The starting design was an antibody Fv modelled against a TetR family transcriptional regulator from Mycobacteriaceae. It lay across an acidic helical face of the target, with CDR-H3 in the middle and its other loops to either side. Nothing here was tested for binding, and every structure and outcome is a computed prediction.

Target sequence: MIAQELENRNPALFDELRRTEKPTNEQSDAVIDVLSDALMKTFGPDWVPNDYGLKIERAIDAYLETWPIYR

Starting Fv: VH: EVQLQQSGTVLARPGTSVKMSCKASGYTSTSDIFHWVKQRPGQGLEWIGSIYLDNGNTNYKQKFKGKAKLTAVTSASTAYMEVNSLTNEDSAVYYCTREKYYYSFAYWGQGTLVTVSA VL: DIQMTQTTSSLSASLGDRVTIGCRASQDIRRYLNWYQQKPDGAVRLLIYYSNNLASGVPSRFSGSGSGTHFSLTISNLEQEDIGTYFCHQDTGPPVTFGSGTKLEIK

In silico complex, binder last:
Amino acid sequence: MIAQELENRNPALFDELRRTEKPTNEQSDAVIDVLSDALMKTFGPDWVPNDYGLKIERAIDAYLETWPIYR
Amino acid sequence: EVQLQQSGTVLARPGTSVKMSCKASGYTSTSDIFHWVKQRPGQGLEWIGSIYLDNGNTNYKQKFKGKAKLTAVTSASTAYMEVNSLTNEDSAVYYCTREKYYYSFAYWGQGTLVTVSA
Amino acid sequence: DIQMTQTTSSLSASLGDRVTIGCRASQDIRRYLNWYQQKPDGAVRLLIYYSNNLASGVPSRFSGSGSGTHFSLTISNLEQEDIGTYFCHQDTGPPVTFGSGTKLEIK
């Protein structure tokens, strides 16, 4: 999920993250930017994510639970 | 860097309407949800409604349905809000803000002050 | 509707202090809680999203915690520029709601 959206939308960031165990704050900001944009594009007329958007939501939750952004 | 520039201060009479604008600049994202927030003097923040810039779809807090009207000109990256049938209760600062960063309002305009007086 | 409660309406503290501002949701919102700062001139900025993640450009002396219904914002090493009003906020479903705000003053 995360890998596919990153590879499609920000391939340079995708390649950087494959070489690291822990993202920098700047890399995490970029990941959340990409995934949040993808999530918003899944909203229907009722402002609810479709099934793909729900998968993106779970991926963002998992990412931020694993790597919280402290500056 | 994203910036939201709002239209200027309005002095209005009761019973009239006001239309205010919010222009976004400095971004490359295609998915934009704009929100409008009301703040009366000495009070907190109250959400009015939102508009999806790409298709014009709107969502309103119940008390503002029929009171506020949100529109957008996508090619100009500009959202508009019209508040009708003005009363003293409509005297407030009105903010536009843009959703980003996972359900958060990441970018805020400077606010538009509306004063309604007889 | 989800009500957001900030029971402390104002708070007075000294430079260098650690202050904590609370927020409570009327139902479980997991970690979908955000914090905003409003400066005295009216300017608003996002501080924290998803309960404890700092927005870009926010100093590390700001931190957030909580999940479910109880949340807090902590400011360590309080500086003069931290004067303002702090709002919690949720946008997990319409209507979007904010807490009533906590005004922070430096004595």

Numbering runs sequentially along each chain. H: and L: mark the binder's heavy and light chains, and residues without a prefix belong to the target.

In CDR-H3, H:Y102 and H:Y103 rested against L39 and E57, while H:K100 paired with D33. The other heavy-chain loops reached D37, M40 and the loop bearing W47. The light chain covered D61, L64 and E65 and ran alongside the target's tail, I69 to R71. This design was the first lead, and each mutant was made from the current lead and compared with it.

## Mutant 1: H:N59Q, L:N53F

H:N59 in CDR-H2 lay against W47, while L:N53 in CDR-L2 touched L64 and I69 and hydrogen-bonded to the I69 backbone. The mutant was predicted to bind much more weakly and had no reliable pose. Phenylalanine may have been too bulky beside the tail, though the longer glutamine could also have contributed.

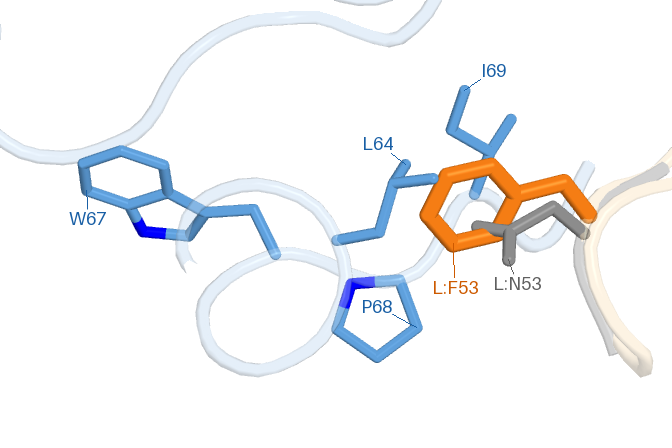
L:N53F overlaid on the earlier pose near L64 and I69, with the old side chain gray, the new one orange and target residues blue. Only one of the repeated predictions is pictured each time, with dashes for its possible hydrogen bonds; the text goes by what most predictions agree on, which may be fewer bonds.

## Mutant 2: L:Y49F, L:Y50D, L:N53P

The framework residue L:Y49 leaned on I32, L:Y50 in CDR-L2 hydrogen-bonded to D61 and E65, and L:N53 held the I69 backbone. Predicted binding was far weaker, and the Fv could not be placed with confidence. Aspartate would bring negative charge up to an acidic patch, and proline cannot donate a hydrogen bond, so several faults were possible.

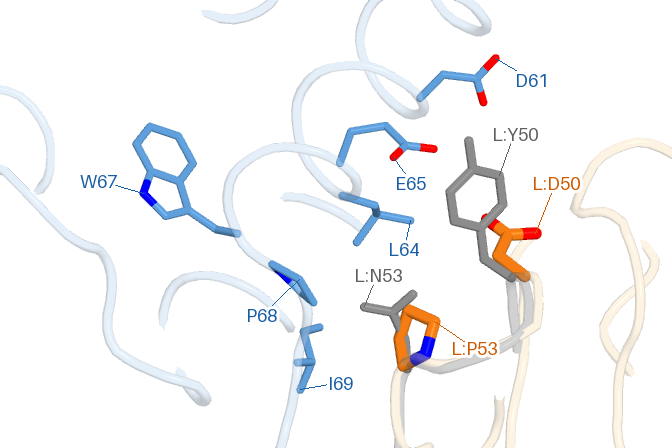
L:Y50D and L:N53P overlaid on the earlier pose, with D61, L64, E65 and I69.

## Mutant 3: H:S31N, H:Y102M

H:S31 in CDR-H1 touched K41. H:Y102 packed against L39, E57 and I60 and formed hydrogen bonds with S36, D61 and the E57 backbone. This pair was predicted to bind more weakly, with an uncertain pose. Methionine offers neither a flat ring nor a hydroxyl, which may have cost the central contact its fit.

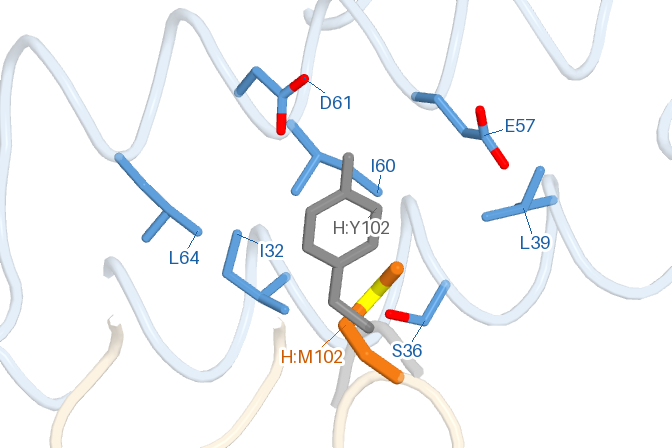
H:Y102M among S36, L39, E57, I60 and D61.

## Mutant 4: H:Y103K, L:N53E, L:L54V

H:Y103 lay on L39 and hydrogen-bonded to E57. L:N53 and L:L54 both bonded to the I69 backbone, and L:L54 also held R71. The model predicted much weaker binding and settled on no dependable arrangement. Lysine might complement E57 but would give up the aromatic packing, and the grip on the tail may have suffered at the same time.

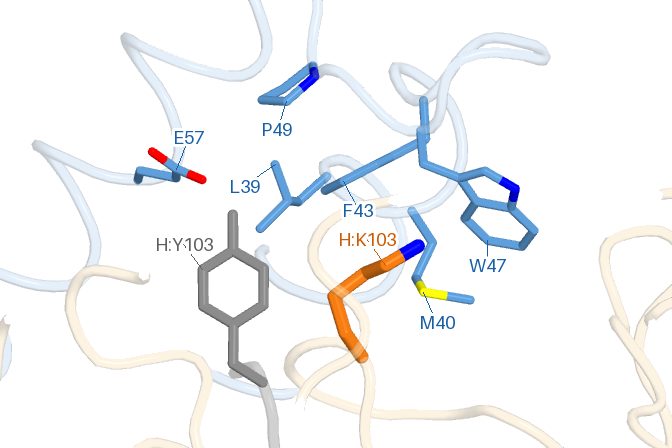
H:Y103K near L39, F43 and E57.

## Mutant 5: L:Y32K, L:T92N

L:Y32 in CDR-L1 hydrogen-bonded to D61, whereas L:T92 in CDR-L3 made no lasting contact. The mutant was predicted to bind more tightly and became the current lead. L:K32 formed a salt bridge with E57, L:N92 remained free of the target, and H:T58 gained a backbone hydrogen bond to W47. A flexible cation among carboxylates was the likeliest benefit, although lysine was not tested alone.

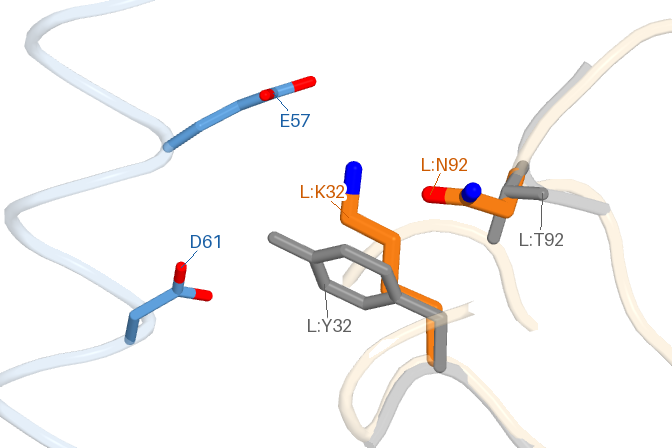
L:Y32K and L:T92N, shown with E57 and D61.

## Mutant 6: H:Y52N, H:K100R

H:Y52 in CDR-H2 rested on W47, and H:K100 by now bridged D33 and D37. Tighter binding was predicted, and both substitutions were carried forward. H:N52 still touched W47, while H:R100 kept the salt bridges and added packing against M40. H:T30 and H:S31 also gained hydrogen bonds to D37. Arginine's broad guanidinium group plausibly suited the neighbouring aspartates, and the smaller asparagine may have let CDR-H1 settle closer.

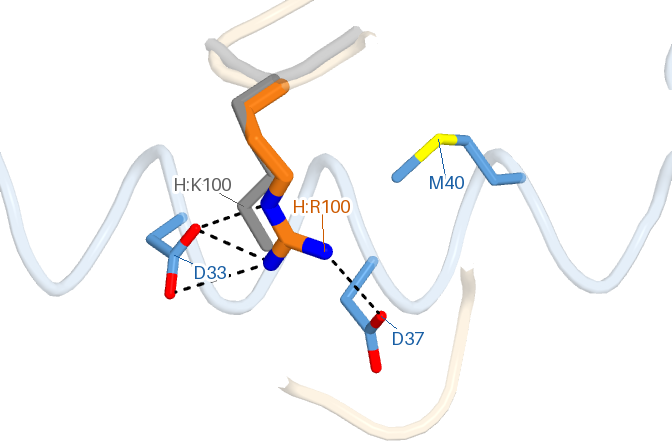
H:K100R beside D33, D37 and M40.

## Mutant 7: H:T30H, H:S31G

In CDR-H1, H:T30 hydrogen-bonded to D37 and K41, and H:S31 bonded to D37 and touched M40. Predicted binding was essentially unchanged, so the current lead stood. Both new residues only grazed the target, and L:N53 lost its packing on I69. The contacts did not explain this tolerance, which suggested that these peripheral hydrogen bonds added little net stability.

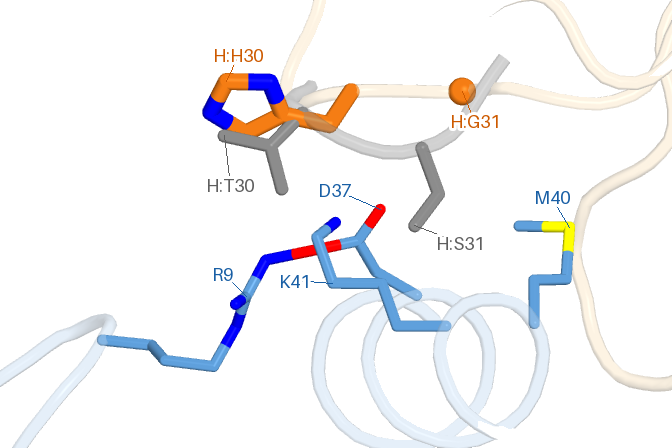
H:T30H and H:S31G near D37, M40 and K41.

## Mutant 8: H:S31G, H:S50F, H:R100N

H:S31 engaged D37 and M40, H:S50 in CDR-H2 touched W47, and H:R100 spanned D33 and D37. The combination was predicted to bind far more weakly. H:N100 made no stable contact, and H:G31 merely brushed M40. H:F50 reached W47, as did H:E99 and L:P94, but H:N52 lost W47 and H:I33 lost F43. Since glycine had been tolerated in mutant 7, the missing salt bridges or crowding by phenylalanine were the likelier causes.

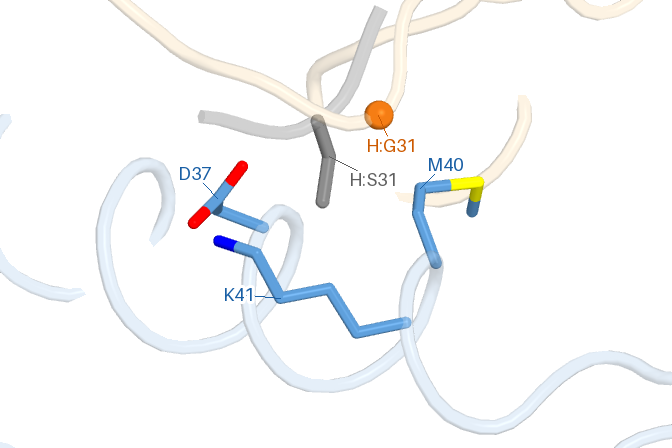
H:S31G near D37, M40 and K41.

## Mutant 9: H:I33L, H:T58S

H:I33 in CDR-H1 fitted against M40, F43 and W47, and the backbone of H:T58 bonded to W47. The prediction was for weaker binding. H:L33 retained only W47, which H:S58 scarcely reached. H:Y103 picked up M40, but H:T30 and H:S31 lost hydrogen bonds to D37. Leucine has the volume of isoleucine but branches further out, and it apparently filled this hydrophobic patch less well.

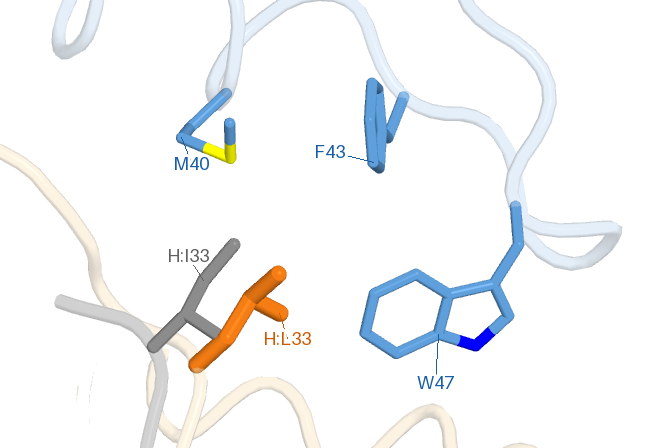
H:I33L with M40, F43 and W47.

## Mutant 10: H:Y102V, L:Y49L

H:Y102 occupied the site between S36, L39, I60 and D61, and L:Y49 covered I32. With both rings replaced, the Fv was predicted to bind much more weakly, and its position was unresolved. Valine was probably too short to span the central site, while leucine offered I32 a smaller surface.

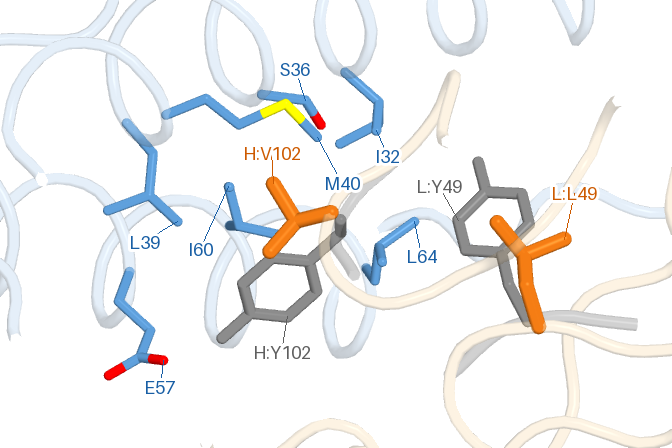
H:Y102V and L:Y49L, with I32, S36, L39 and I60.

## Mutant 11: H:N52D, L:S56N

H:N52 packed against W47, and L:S56 in CDR-L2 lay just within reach of D29 and R71. This mutant was predicted to bind more weakly. H:D52 stayed on W47, L:N56 packed against R71 and H:Y103 gained M40, but CDR-H1 shed hydrogen bonds to D37. Those bonds had seemed dispensable in mutant 7, so the cost may instead have come from adding negative charge near an acidic target.

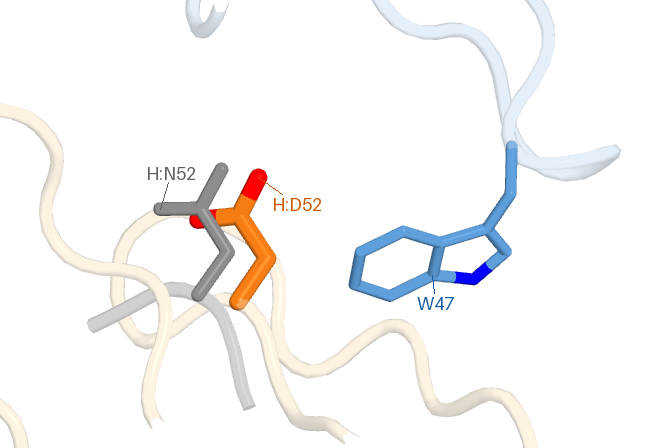
H:N52D next to W47.

## Mutant 12: H:Y101L, L:R31K, L:N53S

H:Y101 in CDR-H3 touched I32 and D33, L:R31 in CDR-L1 had only marginal contact with E65 by this stage, and L:N53 met L64 and I69. The triple mutant was predicted to bind more tightly and took over as the current lead. H:L101 kept I32, L:K31 formed a salt bridge with E65, and L:S53 preserved the bond to the I69 backbone. H:R100 gained packing on D37, and L:Y50 packed on E65 while losing its bond to D61. The restored ion pair and a compact donor beside the tail may both have helped, but their effects were not separated.

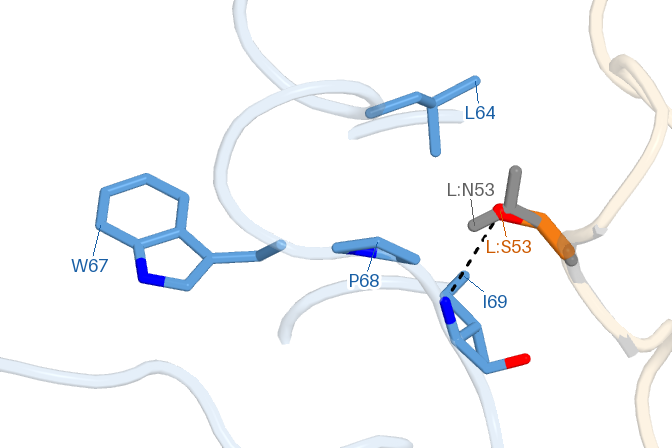
L:N53S near L64, P68 and I69.

## Mutant 13: H:Y102F, L:S53D, L:S56V

H:Y102 hydrogen-bonded to D61 and the E57 backbone, L:S53 bonded to the I69 backbone, and L:S56 skimmed D29 and R71. Much weaker binding was predicted, and no trustworthy pose emerged. Phenylalanine lacks the tyrosine hydroxyl, and an aspartate side chain would be a poor partner for a backbone carbonyl. Either loss of a donor could have been responsible.

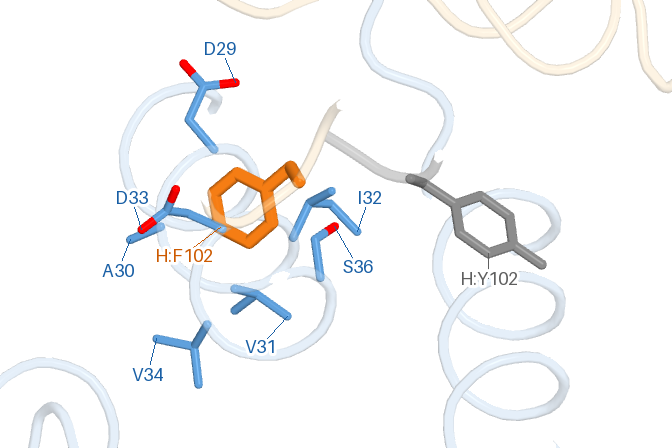
H:Y102F overlaid on the earlier pose, with I32, D33 and S36.

## Mutant 14: H:N59G, L:Y49S

H:N59 bordered W47, and L:Y49 now packed against both I32 and L64. The mutant was predicted to bind far more weakly, leaving its placement in doubt. Both substitutions trimmed side chains away from hydrophobic target residues, probably opening gaps on both flanks of the interface.

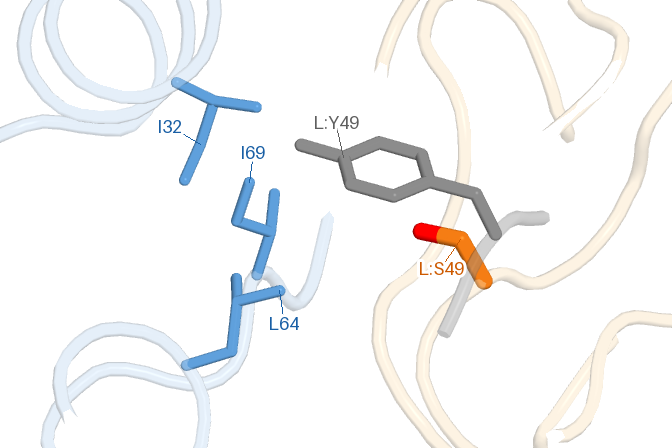
L:Y49S near I32, L64 and I69.

## Mutant 15: H:S29F, L:A55V

H:S29 in CDR-H1 hydrogen-bonded to D37, and the backbone of L:A55 in CDR-L2 bonded to R71. Predicted binding weakened. H:F29 had no persistent contact, and L:V55 hardly met R71. H:S31 also lost its bond to the D37 backbone, and H:R100 its packing on D37 and M40. The larger hydrophobic side chains seemed to disturb polar contacts without finding a surface to bury against.

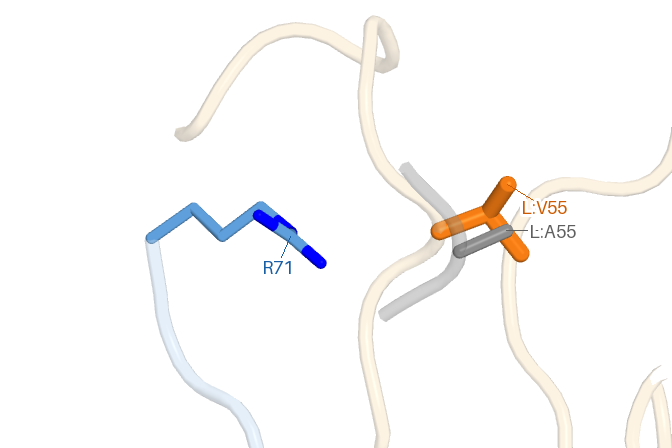
L:A55V beside R71.

## Mutant 16: H:S31R, L:N52Y

H:S31 sat close against D37, M40 and K41, while L:N52 in CDR-L2 only skirted P68, I69 and Y70. The pair was predicted to bind much more weakly, and the model found no convincing pose. Although arginine could pair with D37, it may have been too large here and too near K41. Tyrosine might equally have crowded the tail.

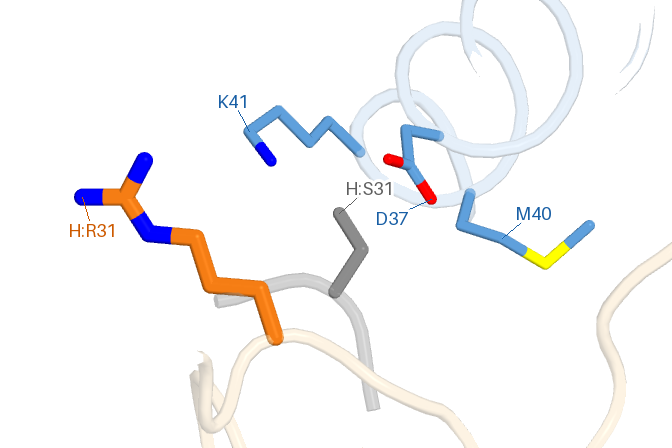
H:S31R near D37, M40 and K41.

## The final design and what the target favored

The best design was mutant 12, which carried H:Y52N, H:K100R, H:Y101L, L:R31K, L:Y32K, L:N53S and L:T92N. It was predicted to bind much more tightly than the starting Fv, and its interface was modelled with confidence.

Final Fv: VH: EVQLQQSGTVLARPGTSVKMSCKASGYTSTSDIFHWVKQRPGQGLEWIGSINLDNGNTNYKQKFKGKAKLTAVTSASTAYMEVNSLTNEDSAVYYCTRERLYYSFAYWGQGTLVTVSA VL: DIQMTQTTSSLSASLGDRVTIGCRASQDIRKKLNWYQQKPDGAVRLLIYYSNSLASGVPSRFSGSGSGTHFSLTISNLEQEDIGTYFCHQDNGPPVTFGSGTKLEIK

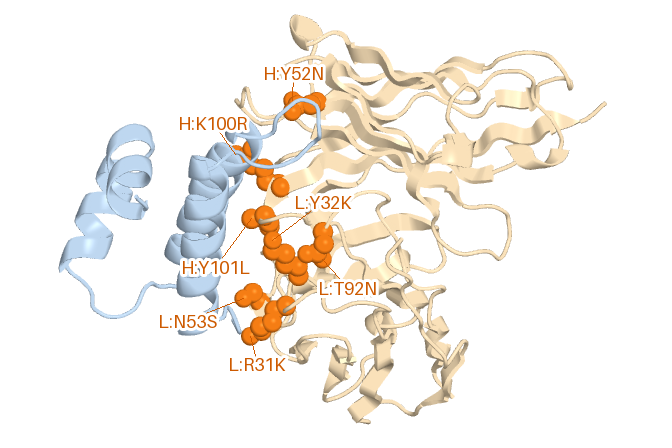
The final complex, with the target pale blue, the binder pale orange and side chains that differ from the start as orange spheres.

Because substitutions were always made in groups, the preferences at single positions remained inferences. The predictions favored an aromatic core, with H:Y102 and H:Y103 packing on L39 and hydrogen-bonding to the E57 and D61 region, and L:Y49 and L:Y50 covering I32, L64 and E65. Every mutant that replaced one of these tyrosines was predicted to bind more weakly.

Around that core, the models favored cations matched to the target's carboxylates: H:R100 for D33 and D37, L:K32 for E57, L:R30 for D61 and L:K31 for E65. The patch of M40, F43 and W47 suited β-branched H:I33, with modest neutral side chains at H:50, H:52 and H:59. The tail suited a small neutral donor at L:53 and backbone hydrogen bonds from L:L54 and L:A55.

The predictions argued against new acidic residues at H:52, L:50 or L:53, removal of the charge at H:100, and bulky side chains at H:29, H:31 or along the stretch of CDR-L2 that followed the target's tail.